# Shaping a minibinder against a bacterial four-helix bundle

An alanine, with only a methyl group for a side chain, lies among long arginines and glutamates on the surface of a bacterial four-helix bundle copper-binding protein. This protein is the target for a 78-residue minibinder.

Target sequence: MSTLINPSYVRCIEACQQCLIDCQVCLTKMATKESMNDCPYCCLQCIESCQVCLKMMAADSQWAAAYCRLCAEICTYCAEQCGAHDHDHCQRCAESCRACAAACREVASAA

Starting binder: SLRAELLANIKKMQEMIERHKNGEKISRADAQALADEGELIGFEYEKKIGAGEGSEEDKAAYRKFMEVAREFDRLILQ

The two are predicted to dock like this:
Amino acid sequence: MSTLINPSYVRCIEACQQCLIDCQVCLTKMATKESMNDCPYCCLQCIESCQVCLKMMAADSQWAAAYCRLCAEICTYCAEQCGAHDHDHCQRCAESCRACAAACREVASAA
Amino acid sequence: SLRAELLANIKKMQEMIERHKNGEKISRADAQALADEGELIGFEYEKKIGAGEGSEEDKAAYRKFMEVAREFDRLILQ
């Protein structure tokens, strides 16, 4: 991790990066399949939310905490939707979303 | 150690689940804080295992954590 990054964001950046990757993998593997719930939709939203949080944290933006608060809600929903599926990529995505939500709440509550 | 932290978090979650099953009113904030603690410890733990540094005991502890955390979310946080 770059020494220019605010050290209080390092864990959240790592969790958002992993969540972004795992949601993209999950979305890709489900792209041609019918889903019984919102899993593909929430993966797309989670990818977008994590990207914004990464940018705000990298910028040391005064709005990073606010974006992380929303990101935690989005990731929590994604974890519920993907966690309902038995596929490995869905379970992995759900795990990463739970860790990301926890890290985002840590950032949001420190503000 | 990281394994000790993970096992301690598992025990705390199991204890809170039992308090809930016994009819105790569990603070939403306390439950969320405990779950967040576990997810952050688990995140670091998984990085260790993913780097090929975990023993079979480490992997077993992580699987137990995932099982208990899922039950905790379903019973208390859902």

That alanine is target A99. All structures and outcomes here are computed rather than measured, and changes in binding reflect how a structure prediction model rates each variant's interface. Each step makes one or two replacements in the reference, the best binder so far.

## The charged patch around target R92

Step 1. What does E46R/G50D do to the starting binder?

Prediction: By the model, it becomes far more likely to bind. On the binder's second helix, E46 forms a salt bridge with target R92 but lies near the similarly charged E95. R46 pairs with target E95 instead, despite packing against the positive R92. Binder D50 takes over the bridge to R92, where glycine has no stable contact, and binder Y62 gains a hydrogen bond to E95. Better charge matching plausibly explains the joint gain, and this variant becomes the reference.

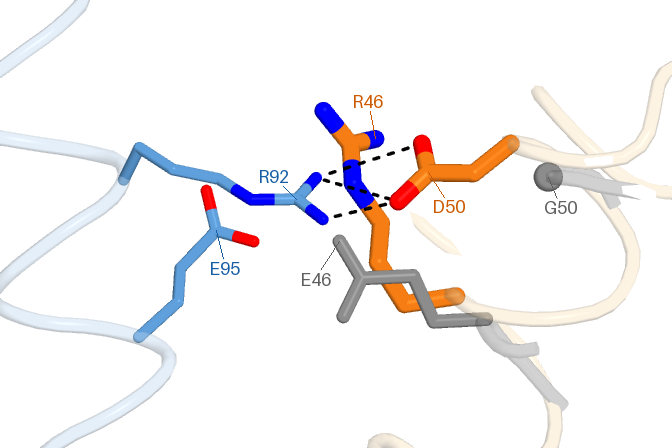
E46R/G50D beside target R92 and E95, with old side chains gray, new ones orange and target residues blue. Each close-up shows one of several predicted models, with close polar atoms joined by dashes; the description keeps to bonds found in a majority of the models.

## Along the binder's second helix

Step 2. How does Q32D/L40Y fare?

Prediction: The variant is far less likely to bind. In the reference, binder Q32 rests on target R105, and binder L40 fits against target R11, A102 and A103. The model cannot place the variant reliably, so its contacts are unknown. Tyrosine may be too bulky for leucine's place, but either replacement could be responsible.

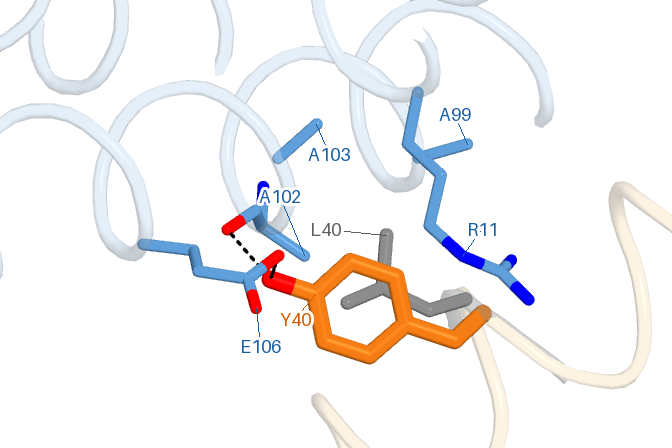
L40Y with target R11, A99, A102, A103 and E106.

Step 3. What follows from E39L/D50E?

Prediction: Binding becomes much less likely. Binder L39 packs against target R98 and A102 but loses glutamate's salt bridge to R98. Binder E50 keeps the bridge to target R92, and binder R46 gains links to target D22 and S96. The lost charge or the longer acid may be costly, though these contacts hardly explain so large a drop.

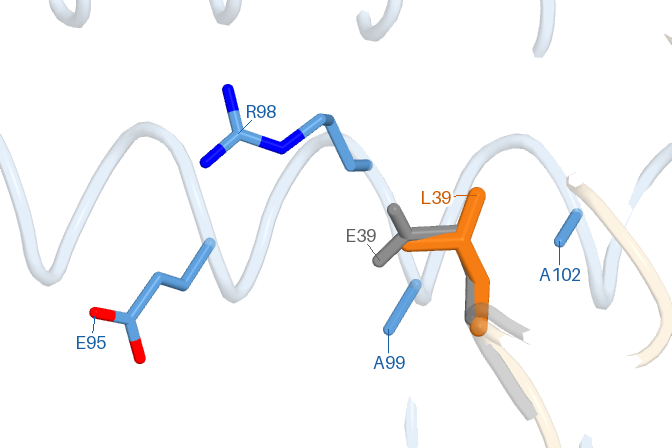
E39L among target E95, R98, A99 and A102.

Step 4. Where does D36Y/R46Y lead?

Prediction: It leads to a design far less likely to bind, with no dependable placement on the target. In the reference, binder D36 pairs with target R105, and binder R46 with target E95. Neutral tyrosines can supply neither salt bridge, which is a plausible cause, although their separate effects are unknown.

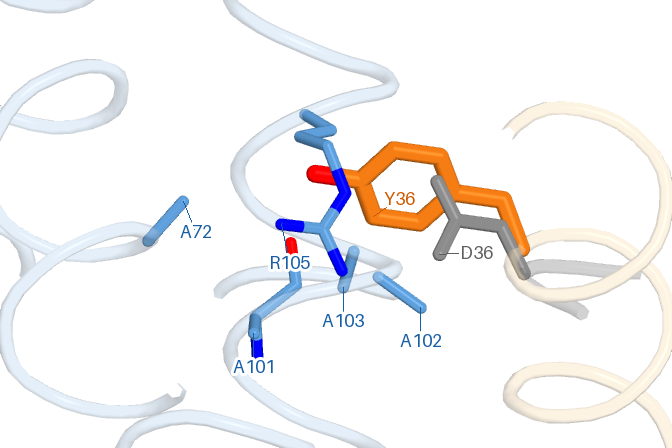
D36Y laid onto the reference's pose, near target A102, A103 and R105.

Step 5. What happens with F43H alone?

Prediction: The model finds binding less likely. Binder F43 lies across target E14, A15, Q18 and A99. Histidine adds a hydrogen bond to E14, which binder K47 now also leans on, but loses touch with A15. The larger, nonpolar phenyl ring probably covers the target's alanine methyl groups better.

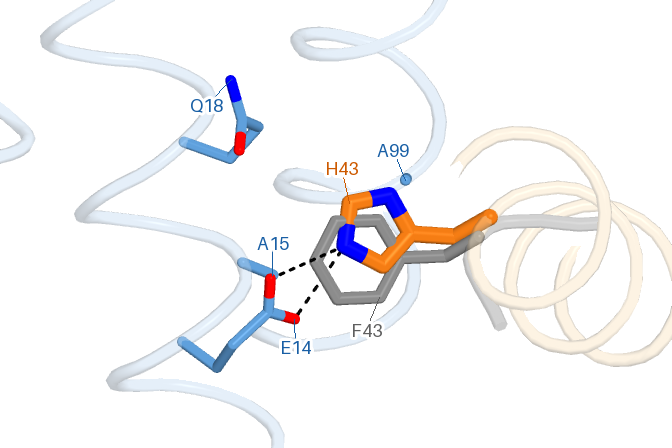
F43H facing target E14, A15, Q18 and A99.

Step 6. How does E39D/F43V compare with the reference?

Prediction: It is less likely to bind. Binder D39 preserves the salt bridge to target R98, whereas V43 reaches only target A99, giving up E14, A15 and Q18. Binder R46 adds a hydrogen bond to the backbone of target R92. Reduced coverage at position 43 would agree with the histidine result, though the shorter acid may contribute.

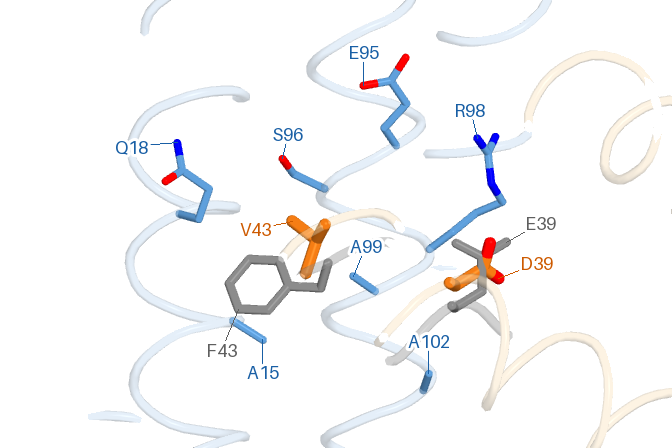
E39D/F43V with target residues including A15, Q18, R98 and A99.

Step 7. What is the effect of E39W/E44H?

Prediction: Binding is about as likely as before. Binder W39 trades glutamate's salt bridge for packing against target E95 and R98. H44 removes a negative charge near target E14, but only grazes that residue and R11. Elsewhere, binder D73 pairs with target R98, and binder R70 hydrogen-bonds to target Q91. These rearrangements bring no net gain, so the reference stays.

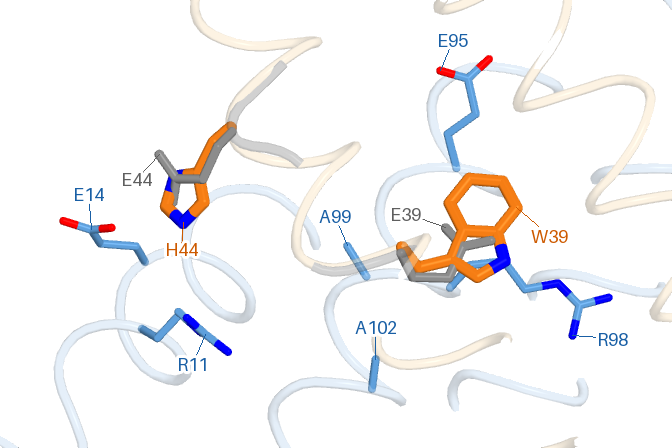
E39W/E44H with target residues including R11, E14, E95 and R98.

Step 8. What does the model make of D36N/F43Y?

Prediction: It rates the pair far less likely to bind. Binder N36 hydrogen-bonds to target R105 and the backbone of A102, but lacks aspartate's salt bridge to R105. Y43 keeps phenylalanine's packing against target A15, Q18 and A99, while its contact with E14 becomes a backbone hydrogen bond. Added contacts from binder L40 and R46 do not compensate. The cost may lie in the missing charge, a hydroxyl beside the alanines, or both.

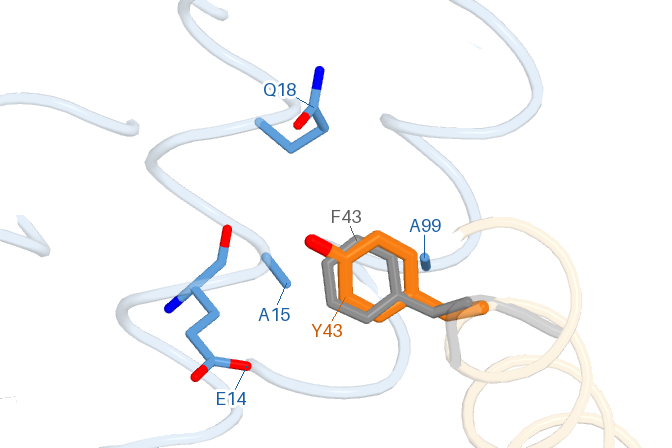
F43Y against target E14, A15, Q18 and A99.

Step 9. And what of L40Q/F43Y?

Prediction: This variant is much less likely to bind, and the model finds no trustworthy arrangement for it. In the reference, binder L40 covers target A102 and A103, while binder F43 covers target A15 and A99. Both replacements bring polar groups to this nonpolar surface, which may suit it poorly.

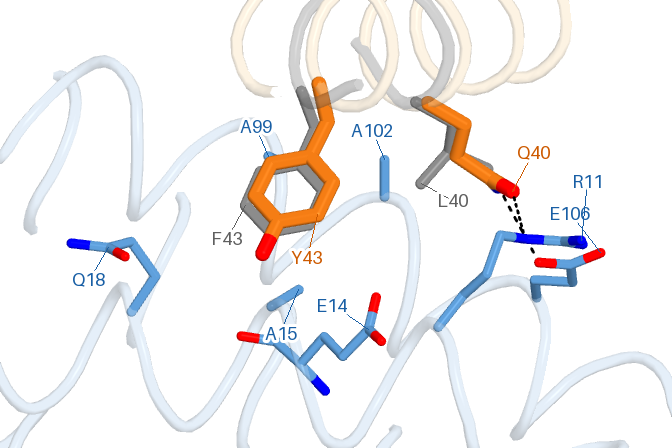
L40Q/F43Y with target residues including R11, A15, A99 and A102.

Step 10. How does Q32N/E39D turn out?

Prediction: The chance of binding falls. Each side chain keeps its chemistry but is a carbon shorter. Binder D39 still pairs with target R98, but N32 loses glutamine's contact with target R105, and binder D36 stops packing there too. A looser fit around R105 is one possible reason, though E39D cannot be excluded.

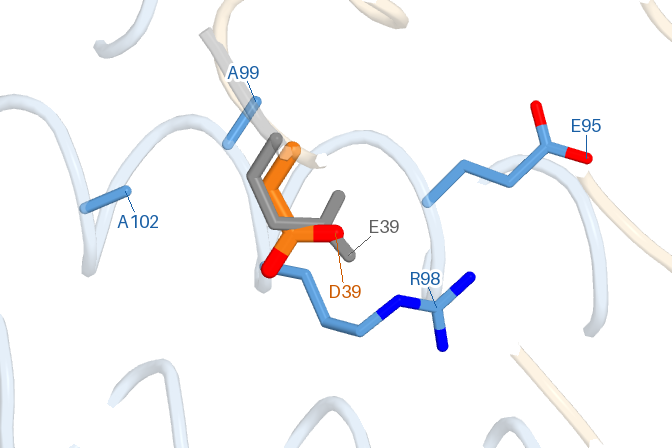
E39D near target E95, R98, A99 and A102.

## Around target E95 and R98

Step 11. What does E39W do by itself?

Prediction: It makes the design more likely to bind. Tryptophan lies against target E95 and R98, whose side chains offer hydrocarbon stems as well as charged tips. Binder E39's salt bridge is gone, but binder D73 now pairs with R98, despite nearing the negative target E80. Broader packing with a substitute partner for R98 probably explains the gain, which E44H appears to cancel in step 7. E39W joins the reference.

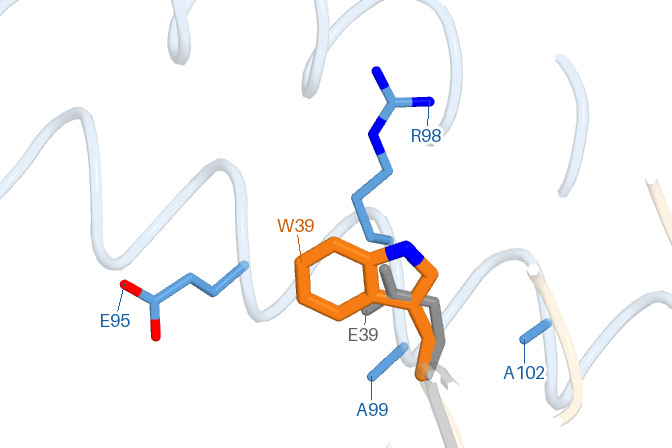
E39W beside target E95, R98, A99 and A102.

Step 12. What happens when R46E restores the starting residue?

Prediction: By the model, binding is less likely. Binder E46 turns a like-charge encounter with target R92 into a salt bridge, but brings a negative charge near target E95. Binder Y62 also loses its packing against E95. With binder D50 already available to R92, another acid seems to cost more than it adds, and R46 stays.

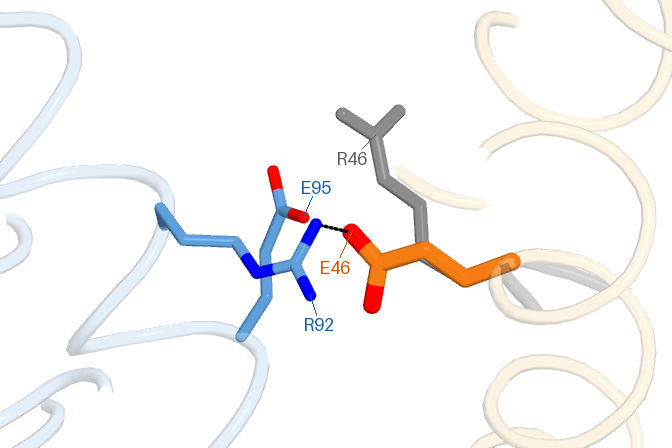
R46E with target R92 and E95.

## The binder's third helix

Step 13. How does the design respond to M66V/F72H?

Prediction: It becomes more likely to bind. Binder V66 touches target E95 as methionine does, and neither side chain at binder position 72 has a lasting target contact. Meanwhile, binder R46 gains a salt bridge to target D22 and hydrogen bonds to target S96 and the R92 backbone. The benefit may therefore be indirect, and neither replacement can be credited alone. Both enter the reference.

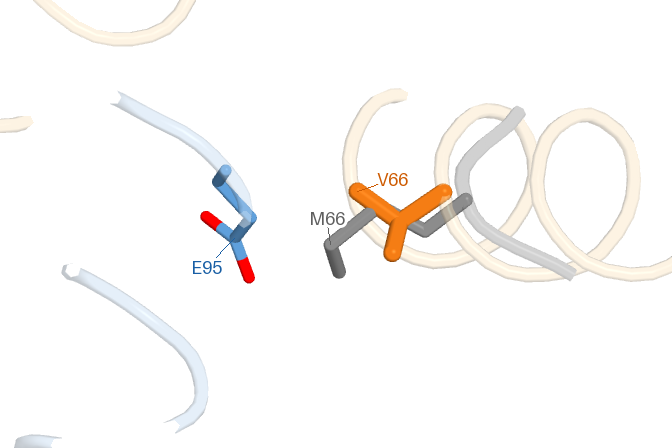
M66V next to target E95.

## The faces of the binder's second helix

Step 14. What comes of D36A/L40Y?

Prediction: Binding is far less likely, and the modelled complex is too uncertain to read. Alanine cannot keep binder D36's salt bridge to target R105, and tyrosine may crowd target R11, A102 and A103, where leucine fits. This echoes steps 2 and 4, again without separating the replacements.

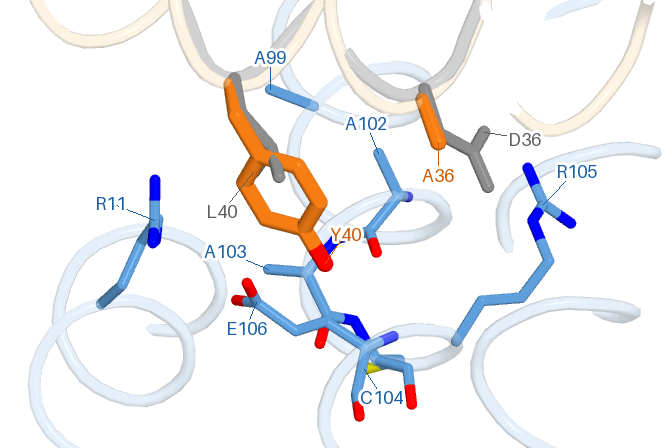
D36A/L40Y laid onto the reference's pose, near target R11, A102, A103 and R105.

Step 15. Where does W39T/F43W leave the binder?

Prediction: The binder is much less likely to bind. T39 touches target R98, A99 and A102 but loses tryptophan's contact with E95. W43 keeps target E14, A15 and A99 but misses Q18. Binder R46 also loses its bridge to target D22, along with its packing and backbone hydrogen bond at target R92. Moving the bulk along the helix may disturb how the binder sits.

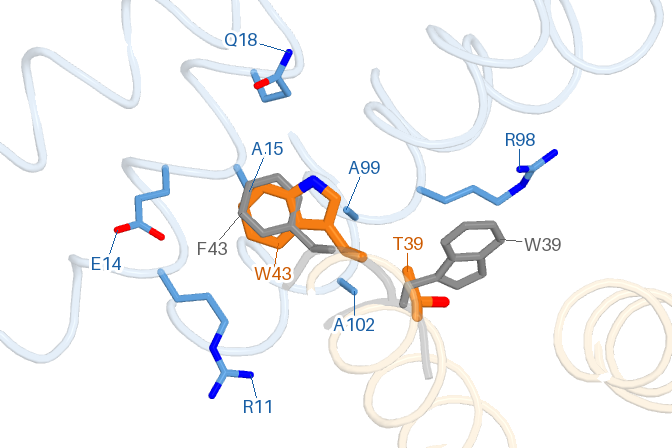
W39T/F43W with target residues including E14, A15, Q18, R98 and A99.

Step 16. What does Y45L do?

Prediction: The likelihood of binding is essentially unchanged. Neither tyrosine nor leucine at binder position 45 consistently touches the target, which probably explains the tolerance. Binder R46 loses its hydrogen bond to the backbone of target R92 without evident cost. The reference keeps Y45.

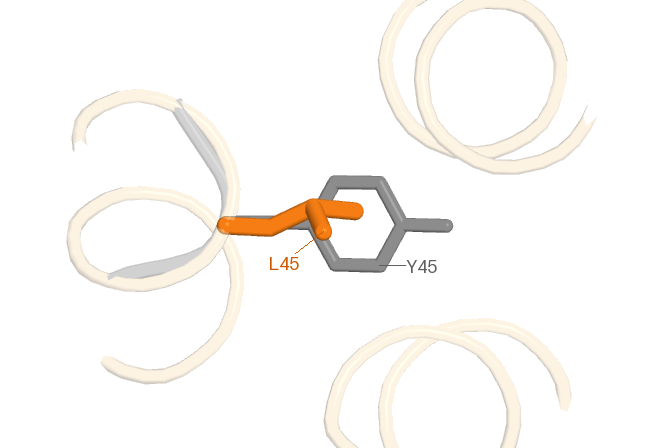
Y45L, with no target residue near enough to draw.

## The whole interface

The best design overall comes from step 13 and carries E39W/E46R/G50D/M66V/F72H. By the model, it is far more likely to bind than the starting binder, and its interface is predicted with confidence.

Final binder: SLRAELLANIKKMQEMIERHKNGEKISRADAQALADEGWLIGFEYRKKIDAGEGSEEDKAAYRKFVEVAREHDRLILQ

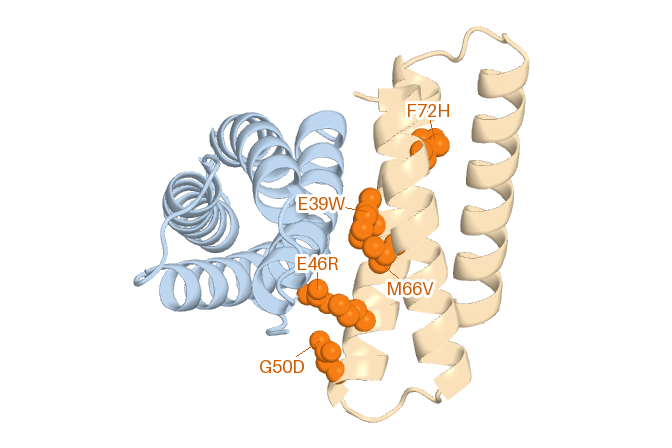
The final complex, with the target pale blue, the binder pale orange and side chains that differ from the start as orange spheres.

The predictions favor nonpolar side chains over the target's alanines: binder L40 on A102 and A103, and binder F43 on A15 and A99. Beside them, the broad ring of binder W39 suits target E95 and R98.

Around this core, they favor matched charges: binder D36 with target R105, binder R46 with target D22 and E95, binder D50 with target R92, and binder D73 with target R98. Binder Y62 and V66 add packing against target E95, although V66 is tested only alongside H72.

The predictions discourage histidine at binder position 43 and, with D50 present, glutamate at 46. On the weaker evidence of paired replacements, they also argue against removing the charge at 36, putting a bulkier or polar residue at 40, and exchanging the phenylalanine at 43 for valine, tyrosine or tryptophan.